The target is a PASTA domain-containing protein from Streptomyces; the sequence shown may be one domain of it. The binder is a small 85-residue protein.

Target sequence: MSDSHFTTTVPAPPDSDPFWGSPPHGQVKEWLQGNGIDLRIPRRDITVTGPPGDRTIQYTGFVLAADGHIQSDASGEPLTEKRAAPCLVEPPAAVTKEAA
Starting binder sequence: SEELEEEIVEELEEVNEEIEGEEDEERAYRKVKKVFWKILRYGSLSSIRRIVRKLRKKKYYKVLRLLRRAYREYLPYSDEFEEEQ

A model of the two together, with the target as the first chain:
């Protein structure tokens, strides 16, 4: 029996990649929305981990202030943190990559 | 606010002058990114669209290119920067 615990990656390629503005880009947006994830997240790879039926989306999100604005660190860069959300809808195969 | 947006446009006009002779693309990007970050911290997503529109009218194309780069780094899944054909 195969190990049911594995990692699926949804890449966020460099700014110049033709992925941005293509139909797969839209598929990632819809996938994030389908899992209740705020679209205001930075350009970072997203991973889905865990066994079938109990999978988790691991992603990077912005740290928000009480008023809803994105916080910054002392150097003026956006403050980010790792976040996890239940994976209720699997990512479409078209936007995933085998483990590297 | 509208007052914040006008202050940001004025700041981007100053940056436009600073980067005209700047040969270091990354230094120019960091100056523009710093102002873009103020939009994220103090403004709203709709502020981005309005600011971009004003910059297009002023034809500040280097600033616009660098703002688009910053937008794709921080908000790649949001649609506020899209230009109409």
């Amino acid at each position: 029996m195969s190990d049911s615990h594995f990692t699926t990656t949804v890449p966020a390629p460099p700014d110049s990649d033709p992925f941005w503005g293509s139909p797969p880009h839209g598929q990632v947006k819809e996938w994030l929305q389908g899992n209740g994830i705020d679209l205001r997240i930075p350009r970072r790879d997203i991973t889905v981990t865990g066994p079938p039926g109990d999978r988790t989306i691991q992603y990077t999100g912005f740290v928000l202030a009480a008023d809803g604005h994105i916080q910054s660190d002392a150097s003026g860069e956006p403050l980010t943190e790792k976040r996890a959300a239940p994976c209720l809808v699997e990512p479409p195969a078209a936007v995933t990559k085998e483990a590297a | 606010s509208e007052e914040l947006e006008e202050e940001i446009v004025e700041e981007l006009e100053e940056v436009n002058e600073e980067i005209e002779g700047e040969e270091d693309e990354e230094r120019a990007y960091r100056k523009v990114k710093k102002v873009f970050w103020k939009i994220l911290r103090y403004g709203s997503l709709s502020s981005i669209r309005r600011i971009v529109r004003k910059l297009r009218k002023k034809k500040y194309y280097k600033v616009l290119r660098l703002l688009r780069r910053a937008y794709r780094e921080y908000l790649p899944y949001s649609d506020e920067f899209e230009e109409e054909q």

Every structure here is a computer model, and every outcome is a computed estimate based on the predicted interface; none of it has been measured in the laboratory.

## Design 1

Glu73Gln, Pro76Tyr, Tyr77Trp and Asp79Ser in the binder: predicted to be a far poorer binder than the starting design, which stayed the working design. Glu73, at the end of helix 4, had paired backbone to backbone with the target's Arg43. In the loop that follows, Pro76 packed against the target's Trp20, Pro42 and Arg43, Tyr77 sat among Trp20, His25, Val28, Lys29, Leu32, Leu39 and Ile41, and Asp79 formed a salt bridge with Lys29. With all four swaps, the model gave no trustworthy placement. Serine has no charge to offer Lys29, which may have contributed.

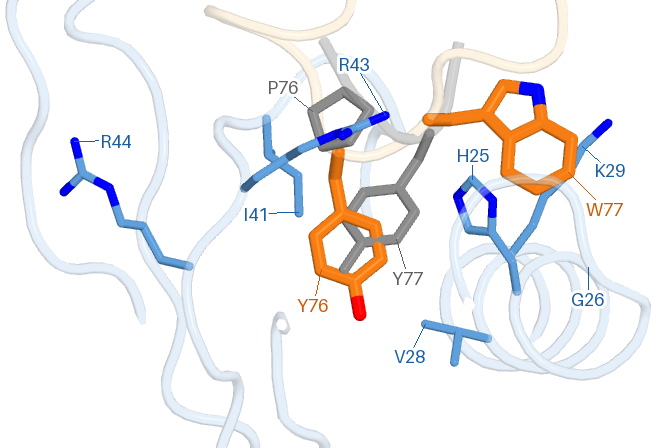
The binder's Tyr77Trp and Pro76Tyr swaps near the target's His25, Val28, Lys29 and Ile41, with old side chains in gray, new ones in orange and target residues in blue. These views use one predicted model apiece and draw its polar contacts as dashes; some don't hold up in repeat predictions, and the text doesn't count them.

## Design 2

What Tyr42His, Leu45Arg, Tyr74Phe and Pro76Arg together did to predicted binding was weaken it greatly, and the working design was unchanged. Tyr42 in helix 2 had only grazed the target's His69. Leu45 in helix 3 had packed on Arg40, while Tyr74 in helix 4 had packed on Phe62 and Pro78 and hydrogen-bonded to Glu77. None of these contacts could be modelled reliably afterward. Arginine at 45 would place a positive charge near the target's own Arg40, a likely source of repulsion.

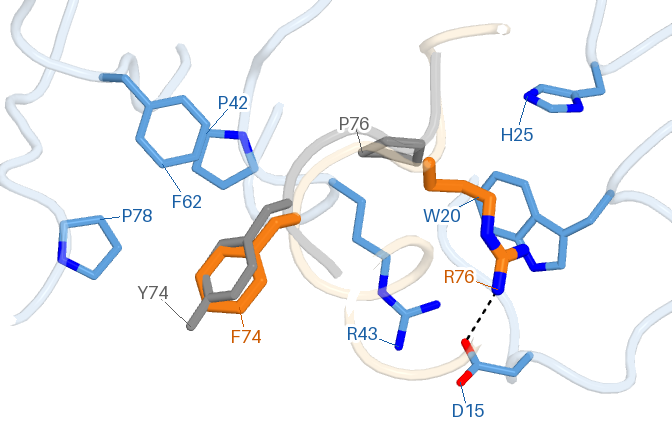
The binder's Pro76Arg and Tyr74Phe swaps near the target's Trp20, Pro42, Arg43, Phe62 and Pro78.

## Design 3

Predicted binding of the target after Lys33Leu, Glu73Gln, Tyr74Phe and Pro76Leu deteriorated sharply, so none of the swaps was kept. Lys33 in helix 2 had formed a salt bridge with the target's Glu77, the same residue that Tyr74 hydrogen-bonded. The new interface could not be placed with any confidence. Leucine and phenylalanine cannot supply those polar contacts to Glu77, and losing both at once may have hurt.

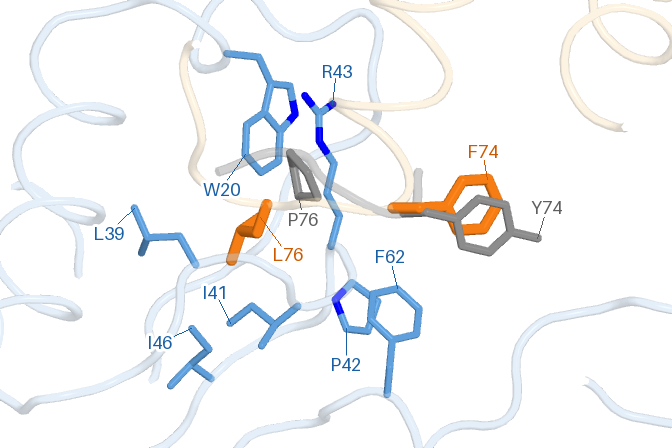
The binder's Pro76Leu and Tyr74Phe swaps near the target's Trp20, Ile41, Pro42, Arg43 and Phe62.

## Design 4

In comparison to the working design, the binder carrying Trp37Asp, Gly43Lys, Arg72Gln and Glu73Ile showed a large predicted loss of affinity for the target and was set aside. Trp37 in helix 2 had covered the target's Ile70, Gln71, Ser72, Gly76, Glu77 and Pro78. Gly43, in the loop between helices 2 and 3, had made only slight contact with His69. Arg72 in helix 4 had formed a salt bridge with the target's Asp15. The model lost its grip on all of these. Uncharged glutamine cannot replace that salt bridge, and aspartate at 37 brings a negative charge toward Glu77; either could have contributed.

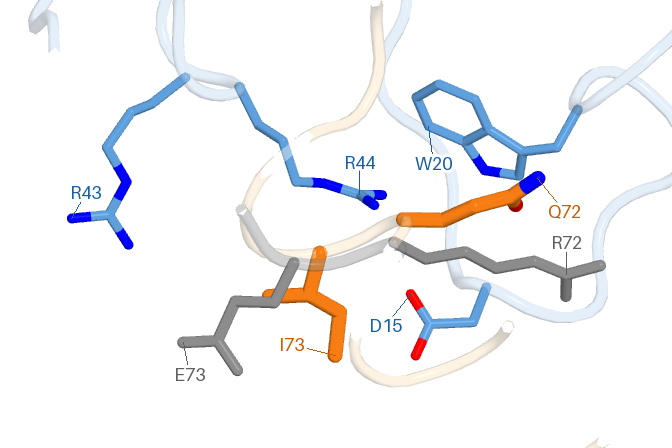
The binder's Arg72Gln and Glu73Ile swaps near the target's Asp15, Trp20, Arg43 and Arg44.

## Design 5

The predicted binding verdict for Leu45Val, Glu73Gly, Leu75Phe and Pro76Glu in the binder: much worsened, with the working design left as it was. Leu45 and Leu75, the latter in the loop after helix 4, had both packed on the target's Arg40. No dependable pose remained to show what the new side chains did. Glycine tends to loosen a helix, so Glu73Gly may have disturbed the end of helix 4, but the four swaps cannot be separated.

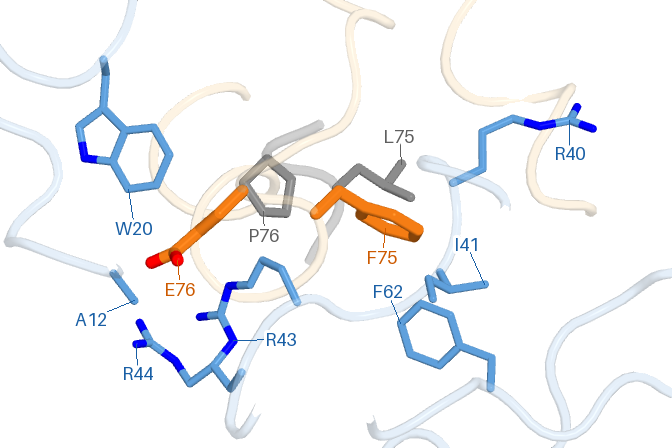
The binder's Pro76Glu and Leu75Phe swaps near the target's Trp20, Arg40, Ile41, Arg43 and Phe62.

## Design 6

Lys33Leu, Trp37Phe, Tyr42Phe and Tyr77Arg together appeared, by prediction, to compromise binding severely, and the working design stood. Trp37 and Tyr77 had been the binder's two broadest contacts, one on each side of the interface residues already described. Neither replacement could be located reliably against the target. At position 77, arginine would put a positive charge near the target's Lys29, which likely suits that site poorly.

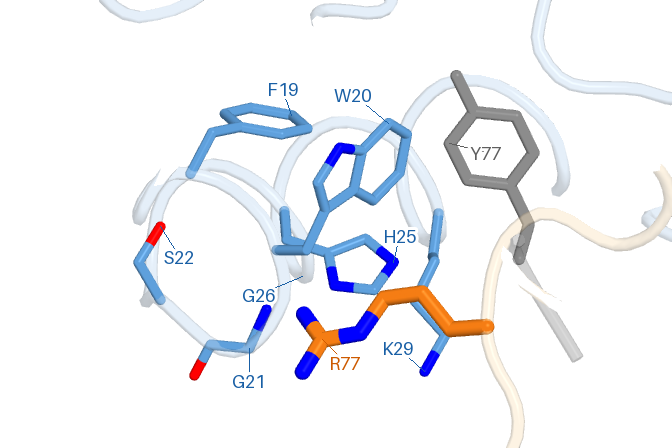
The binder's Tyr77Arg swap, laid onto the earlier design's pose, near the target's Trp20, His25 and Lys29.

## Design 7

Lys33Asp, Tyr42Val, Leu45Val and Tyr74Ala in the binder: likely a poorer binder than the working design, by prediction, and not carried forward. This time the pose could be read. Asp33 and Val45 lost steady contact with the target, Val42 still only brushed His69, and Ala74 touched Ile41, Pro42, Arg43 and Phe62 lightly, without Tyr74's packing on Pro78 or its bond to Glu77. The backbone bonds from Arg72 and Glu73 to the target's Arg43 also disappeared. Aspartate probably repels Glu77, where Lys33 had attracted it.

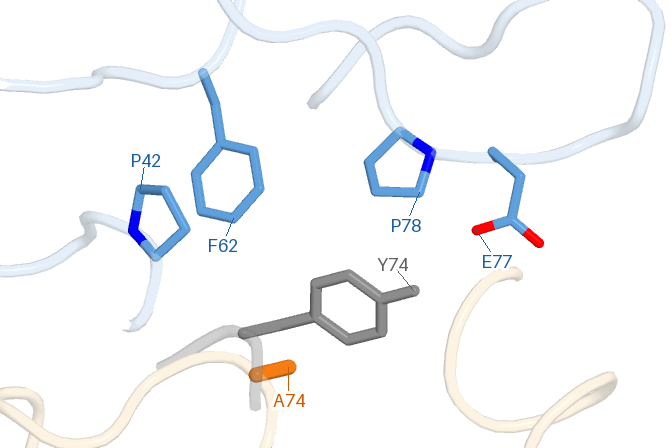
The binder's Tyr74Ala swap near the target's Pro42, Phe62, Glu77 and Pro78.

## Design 8

What Trp37Phe, Leu45Asn, Tyr77Ile and Asp79Pro together did to predicted binding was weaken it greatly, leaving the working design in place. The contacts of Trp37, Leu45 and Tyr77, and Asp79's salt bridge with the target's Lys29, could no longer be modelled with confidence. Isoleucine lacks Tyr77's aromatic ring and proline lacks Asp79's charge, so the loop may have lost two useful features at once.

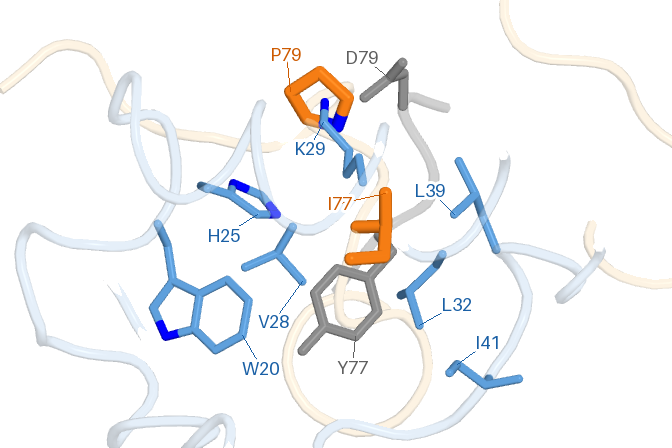
The binder's Tyr77Ile and Asp79Pro swaps near the target's Trp20, His25, Lys29, Leu32 and Ile41.

## Design 9

Predicted binding of the target after Trp37Lys alone improved greatly, and this became the new working design. Trp37's broad packing gave way to a smaller contact: Lys37 packed on the target's Glu77 and Pro78 and formed a salt bridge with Glu77. Its hydrogen bonds to Ser72 and to the backbone of Gly76 were gone, and Lys33 lost its own bridge to Glu77. Lysine's positive charge suits Glu77, but because one bridge replaced another, the contacts do not fully explain so large a gain.

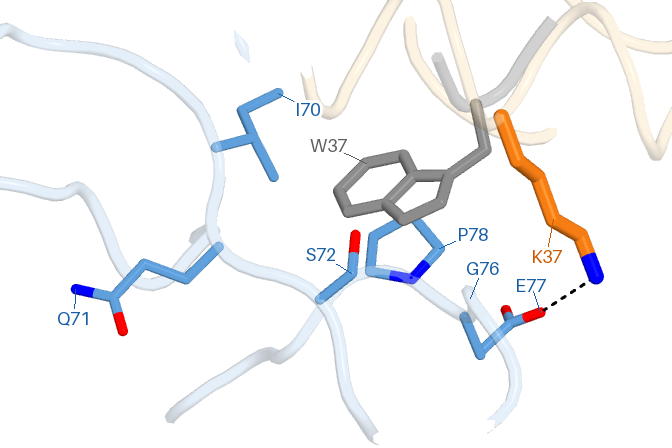
The binder's Trp37Lys swap near the target's Ile70, Ser72, Gly76, Glu77 and Pro78.

## Design 10

In comparison to the working design, the binder carrying Gly43Met showed a predicted loss of affinity for the target, so glycine was retained. In the working design, Gly43's backbone hydrogen-bonded to the target's His69. Met43 merely grazed that residue, and Tyr74 stopped packing on Phe62, although the binder's Ser78 gained a bond to the backbone of Leu39. Methionine's larger side chain may have disturbed the loop without finding a good surface of its own.

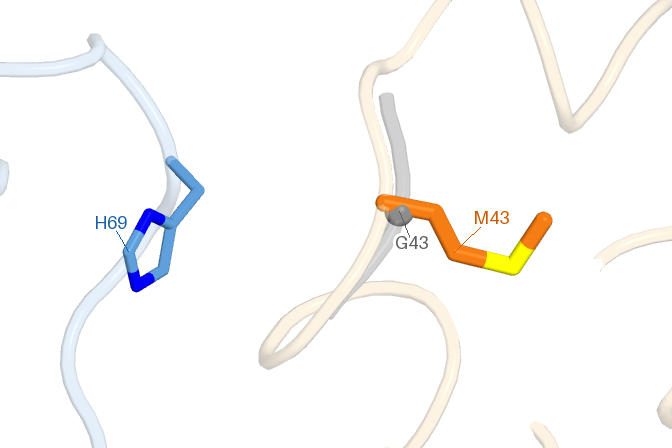
The binder's Gly43Met swap near the target's His69.

## Design 11

The predicted binding verdict for Arg41Lys, Tyr42Phe, Glu73Gln and Tyr77Phe in the binder: much worsened, and all four were dropped. Lys41, in helix 2, still packed on the target's Ser72, and Phe77 kept its whole set of neighbors. However, Gln73 barely met Arg43, and the backbone bonds of Gly43 to His69 and Arg72 to Arg43 vanished. The damage therefore lay mostly away from the ring at position 77, and the contacts do not show which swap caused it.

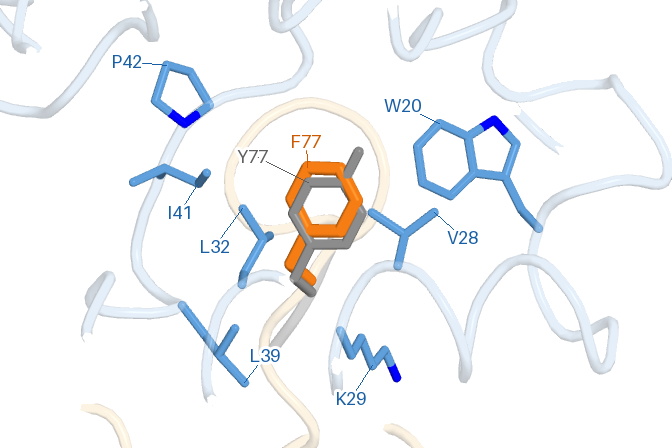
The binder's Tyr77Phe swap near the target's Trp20, Val28, Lys29, Leu32, Leu39 and Ile41.

## Design 12

Ser44Pro appeared, by prediction, to be neutral, and it was not carried forward. Position 44, in the loop between helices 2 and 3, had no steady contact with the target before or after. Neighboring Gly43 lost its backbone bond to the target's His69, while Ser78 gained one to the backbone of Leu39. These changes may have offset each other.

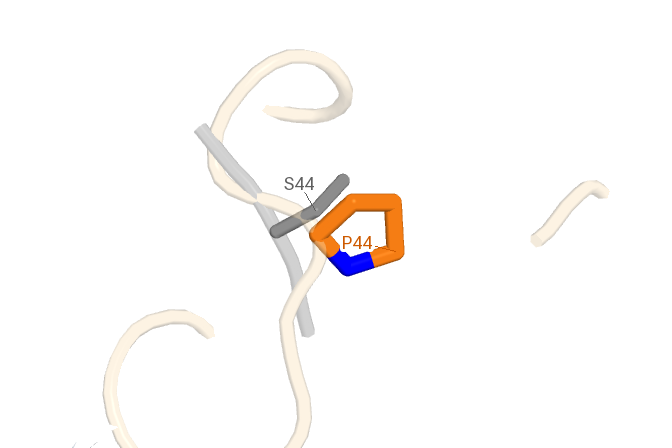
The binder's Ser44Pro swap, with no target residue close enough to be drawn.

## Design 13

Arg72Val in the binder: likely a far poorer binder than the working design, by prediction, so arginine stayed. Val72 still packed on the target's Asp15 and Trp20, but the salt bridge to Asp15 and the backbone bond to Arg43 were lost. Glu73's backbone pairing with Arg43 went too. Since this was the only swap, the predicted loss belongs to it; valine's lack of charge opposite Asp15 is the likely reason.

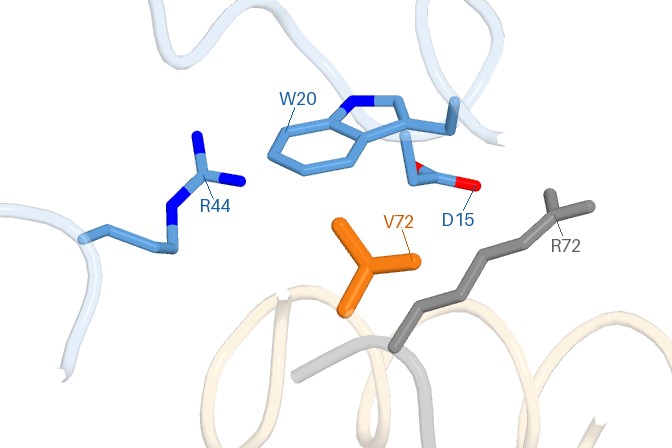
The binder's Arg72Val swap near the target's Asp15, Trp20 and Arg44.

## Design 14

What Gly43Gln, Glu73Asp, Tyr74Trp and Leu75Ile together did to predicted binding was weaken it greatly, and the working design was kept. Gln43's backbone bonded to the target's Arg40 instead of His69. Trp74 kept Pro78 but lost Phe62 and Glu77, and Ile75 moved from Arg40 to Ile41 and Phe62. Lys37 also lost its packing on Glu77 and Pro78. Tryptophan is bulkier than tyrosine and may have shifted its surroundings, though the blame cannot be assigned.

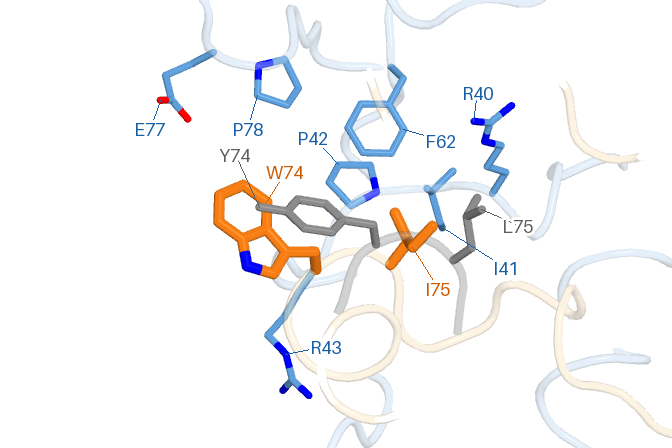
The binder's Tyr74Trp and Leu75Ile swaps near the target's Arg40, Ile41, Phe62, Glu77 and Pro78.

## Design 15

Predicted binding of the target after Tyr77Arg alone deteriorated, and tyrosine was retained. Arg77 still packed on the target's Val28, Leu32 and Ile41 and hydrogen-bonded to the backbones of Pro11 and Arg44, but it gave up Trp20, His25 and Leu39. A charged, non-aromatic side chain is probably a poor match for this largely nonpolar site, even with new hydrogen bonds.

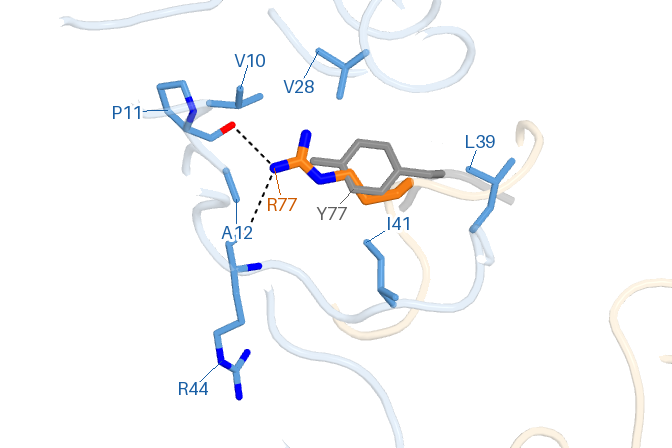
The binder's Tyr77Arg swap near the target's Pro11, Val28, Leu39, Ile41 and Arg44.

## Design 16

In comparison to the working design, the binder carrying Arg41Asn, Leu45Gln, Arg69His and Glu73Asp showed a large predicted loss of affinity for the target and was set aside. Asn41 hydrogen-bonded to the target's Ser72 and Asp73 formed a salt bridge with Arg43. Yet Gln45 barely reached Arg40, and His69 of the binder hardly met Asp15, where Arg69 had packed. Histidine carries positive charge less dependably than arginine, which may matter beside Asp15.

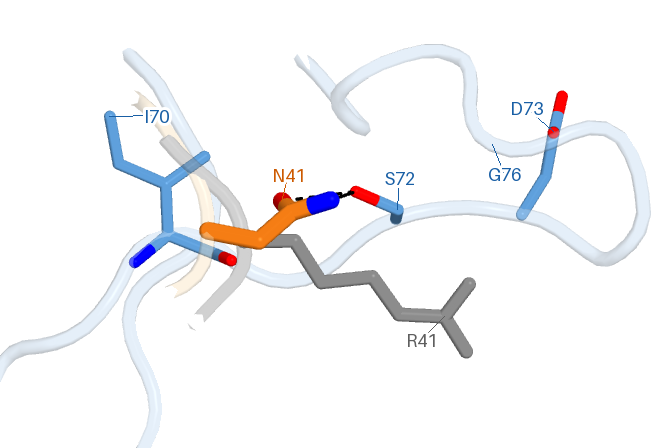
The binder's Arg41Asn swap near the target's Ile70, Ser72, Asp73 and Gly76.

## Design 17

The predicted binding verdict for Ala28Lys, Arg41Lys, Gly43Met and Leu75Asn in the binder: much worsened, with no swap kept. Lys28, in helix 2, found no steady partner, and Lys41 and Met43 made only light contact with the target. Asn75 left Arg40 for Pro42, while Lys37 lost its packing on Glu77 and Pro78. Asparagine is smaller and more polar than leucine, so it may cover this surface less well.

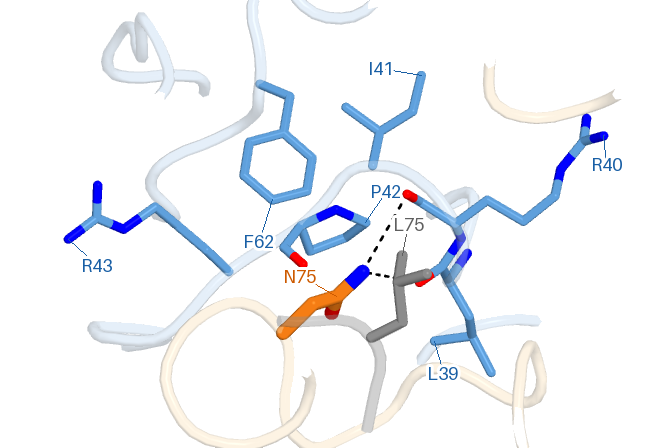
The binder's Leu75Asn swap near the target's Arg40, Ile41, Pro42 and Phe62.

## Design 18

Lys37Phe, Gly43Met, Ser44Pro and Tyr60Leu together appeared, by prediction, to boost binding, and all four were carried into a new working design. Phe37 packed on the target's Glu77 and Pro78 without Lys37's salt bridge. Met43 kept the backbone bond to His69, and Pro44 packed on that same residue. Leu60, between helices 3 and 4, touched nothing on the target. Elsewhere in helix 2, Leu40 gained backbone pairing with Ile70, and Arg41 gained a salt bridge with Asp67; Tyr74 lost its contacts with Glu77. Phenylalanine's nonpolar ring suits Pro78, but the gain belongs to the group.

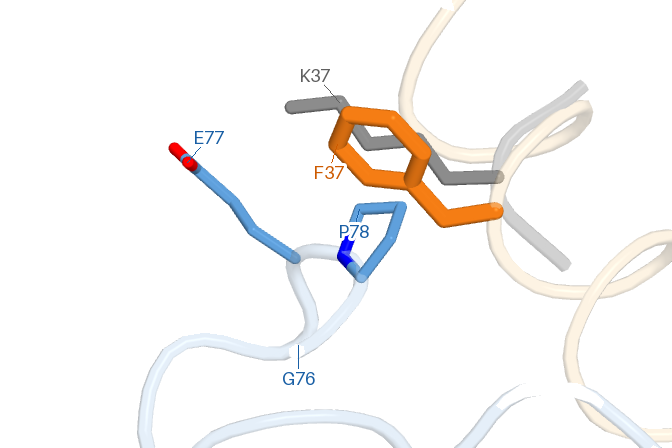
The binder's Lys37Phe swap near the target's Gly76, Glu77 and Pro78.

## Design 19

Leu40Phe, Pro44Arg, Tyr74His and Asp79Glu in the binder: likely a far poorer binder than the working design, by prediction, and none was kept. Phe40 preserved Leu40's contacts, and Glu79 preserved the salt bridge with the target's Lys29. Arg44, however, lost the target's His69, His74 lost Phe62, and Arg41 lost its bridge to Asp67. Histidine is more polar than tyrosine and may suit Phe62 less well, though the swaps cannot be judged separately.

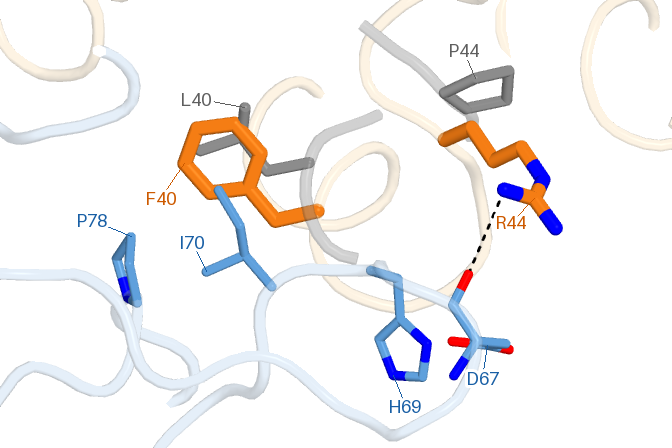
The binder's Leu40Phe and Pro44Arg swaps near the target's Asp67, His69, Ile70 and Pro78.

## What this target wants

The eighteenth design finished as the overall best, with predicted binding far stronger than the starting design's. It differs at four positions: Phe37, Met43, Pro44 and Leu60.

Final binder sequence: SEELEEEIVEELEEVNEEIEGEEDEERAYRKVKKVFFKILRYMPLSSIRRIVRKLRKKKLYKVLRLLRRAYREYLPYSDEFEEEQ

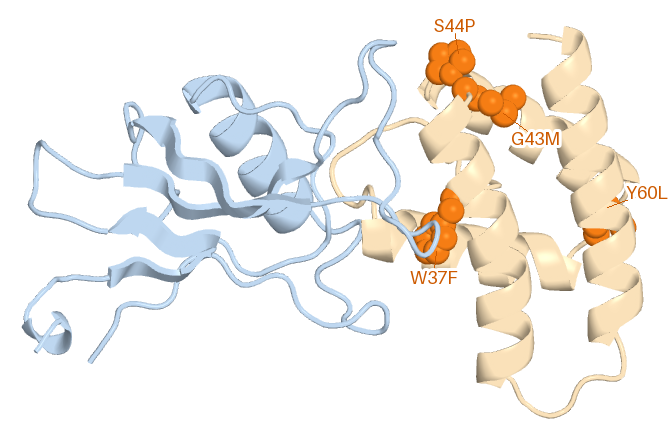
The whole final complex, with the target in pale blue, the binder in pale orange and the side chains that differ from the start as orange spheres.

The predictions favor a loop after helix 4 that keeps Tyr77 in the target's largely nonpolar site around Trp20, His25, Leu32 and Ile41. Arginine there was unfavorable even alone; phenylalanine kept the contacts, but only in a group that failed. Pro76 and Asp79 also look worth keeping, though their replacements were never tested alone.

At position 72, a positive charge facing the target's Asp15 has the clearest support, since valine alone brought a large predicted loss. Nearby, Glu73, Tyr74 and Leu75 are best left in place, with less certainty, because every swap there came in a group. Tyr74's bond to Glu77 seems dispensable, as the final design lacks it.

Position 37 is more adaptable. Lysine alone was far better than tryptophan, and phenylalanine later belonged to a successful group, despite appearing in two failed ones earlier. Context matters in the loop at 43 and 44 too: methionine was unfavorable alone and proline neutral alone, yet both sit in the final design.

Leucine at 45 seems to suit Arg40's surface, while polar, charged or smaller replacements appeared only in failing groups. Overall, the predictions advise against removing the charge opposite Asp15, placing arginine at 77, or reading a group's result as the verdict on any one swap.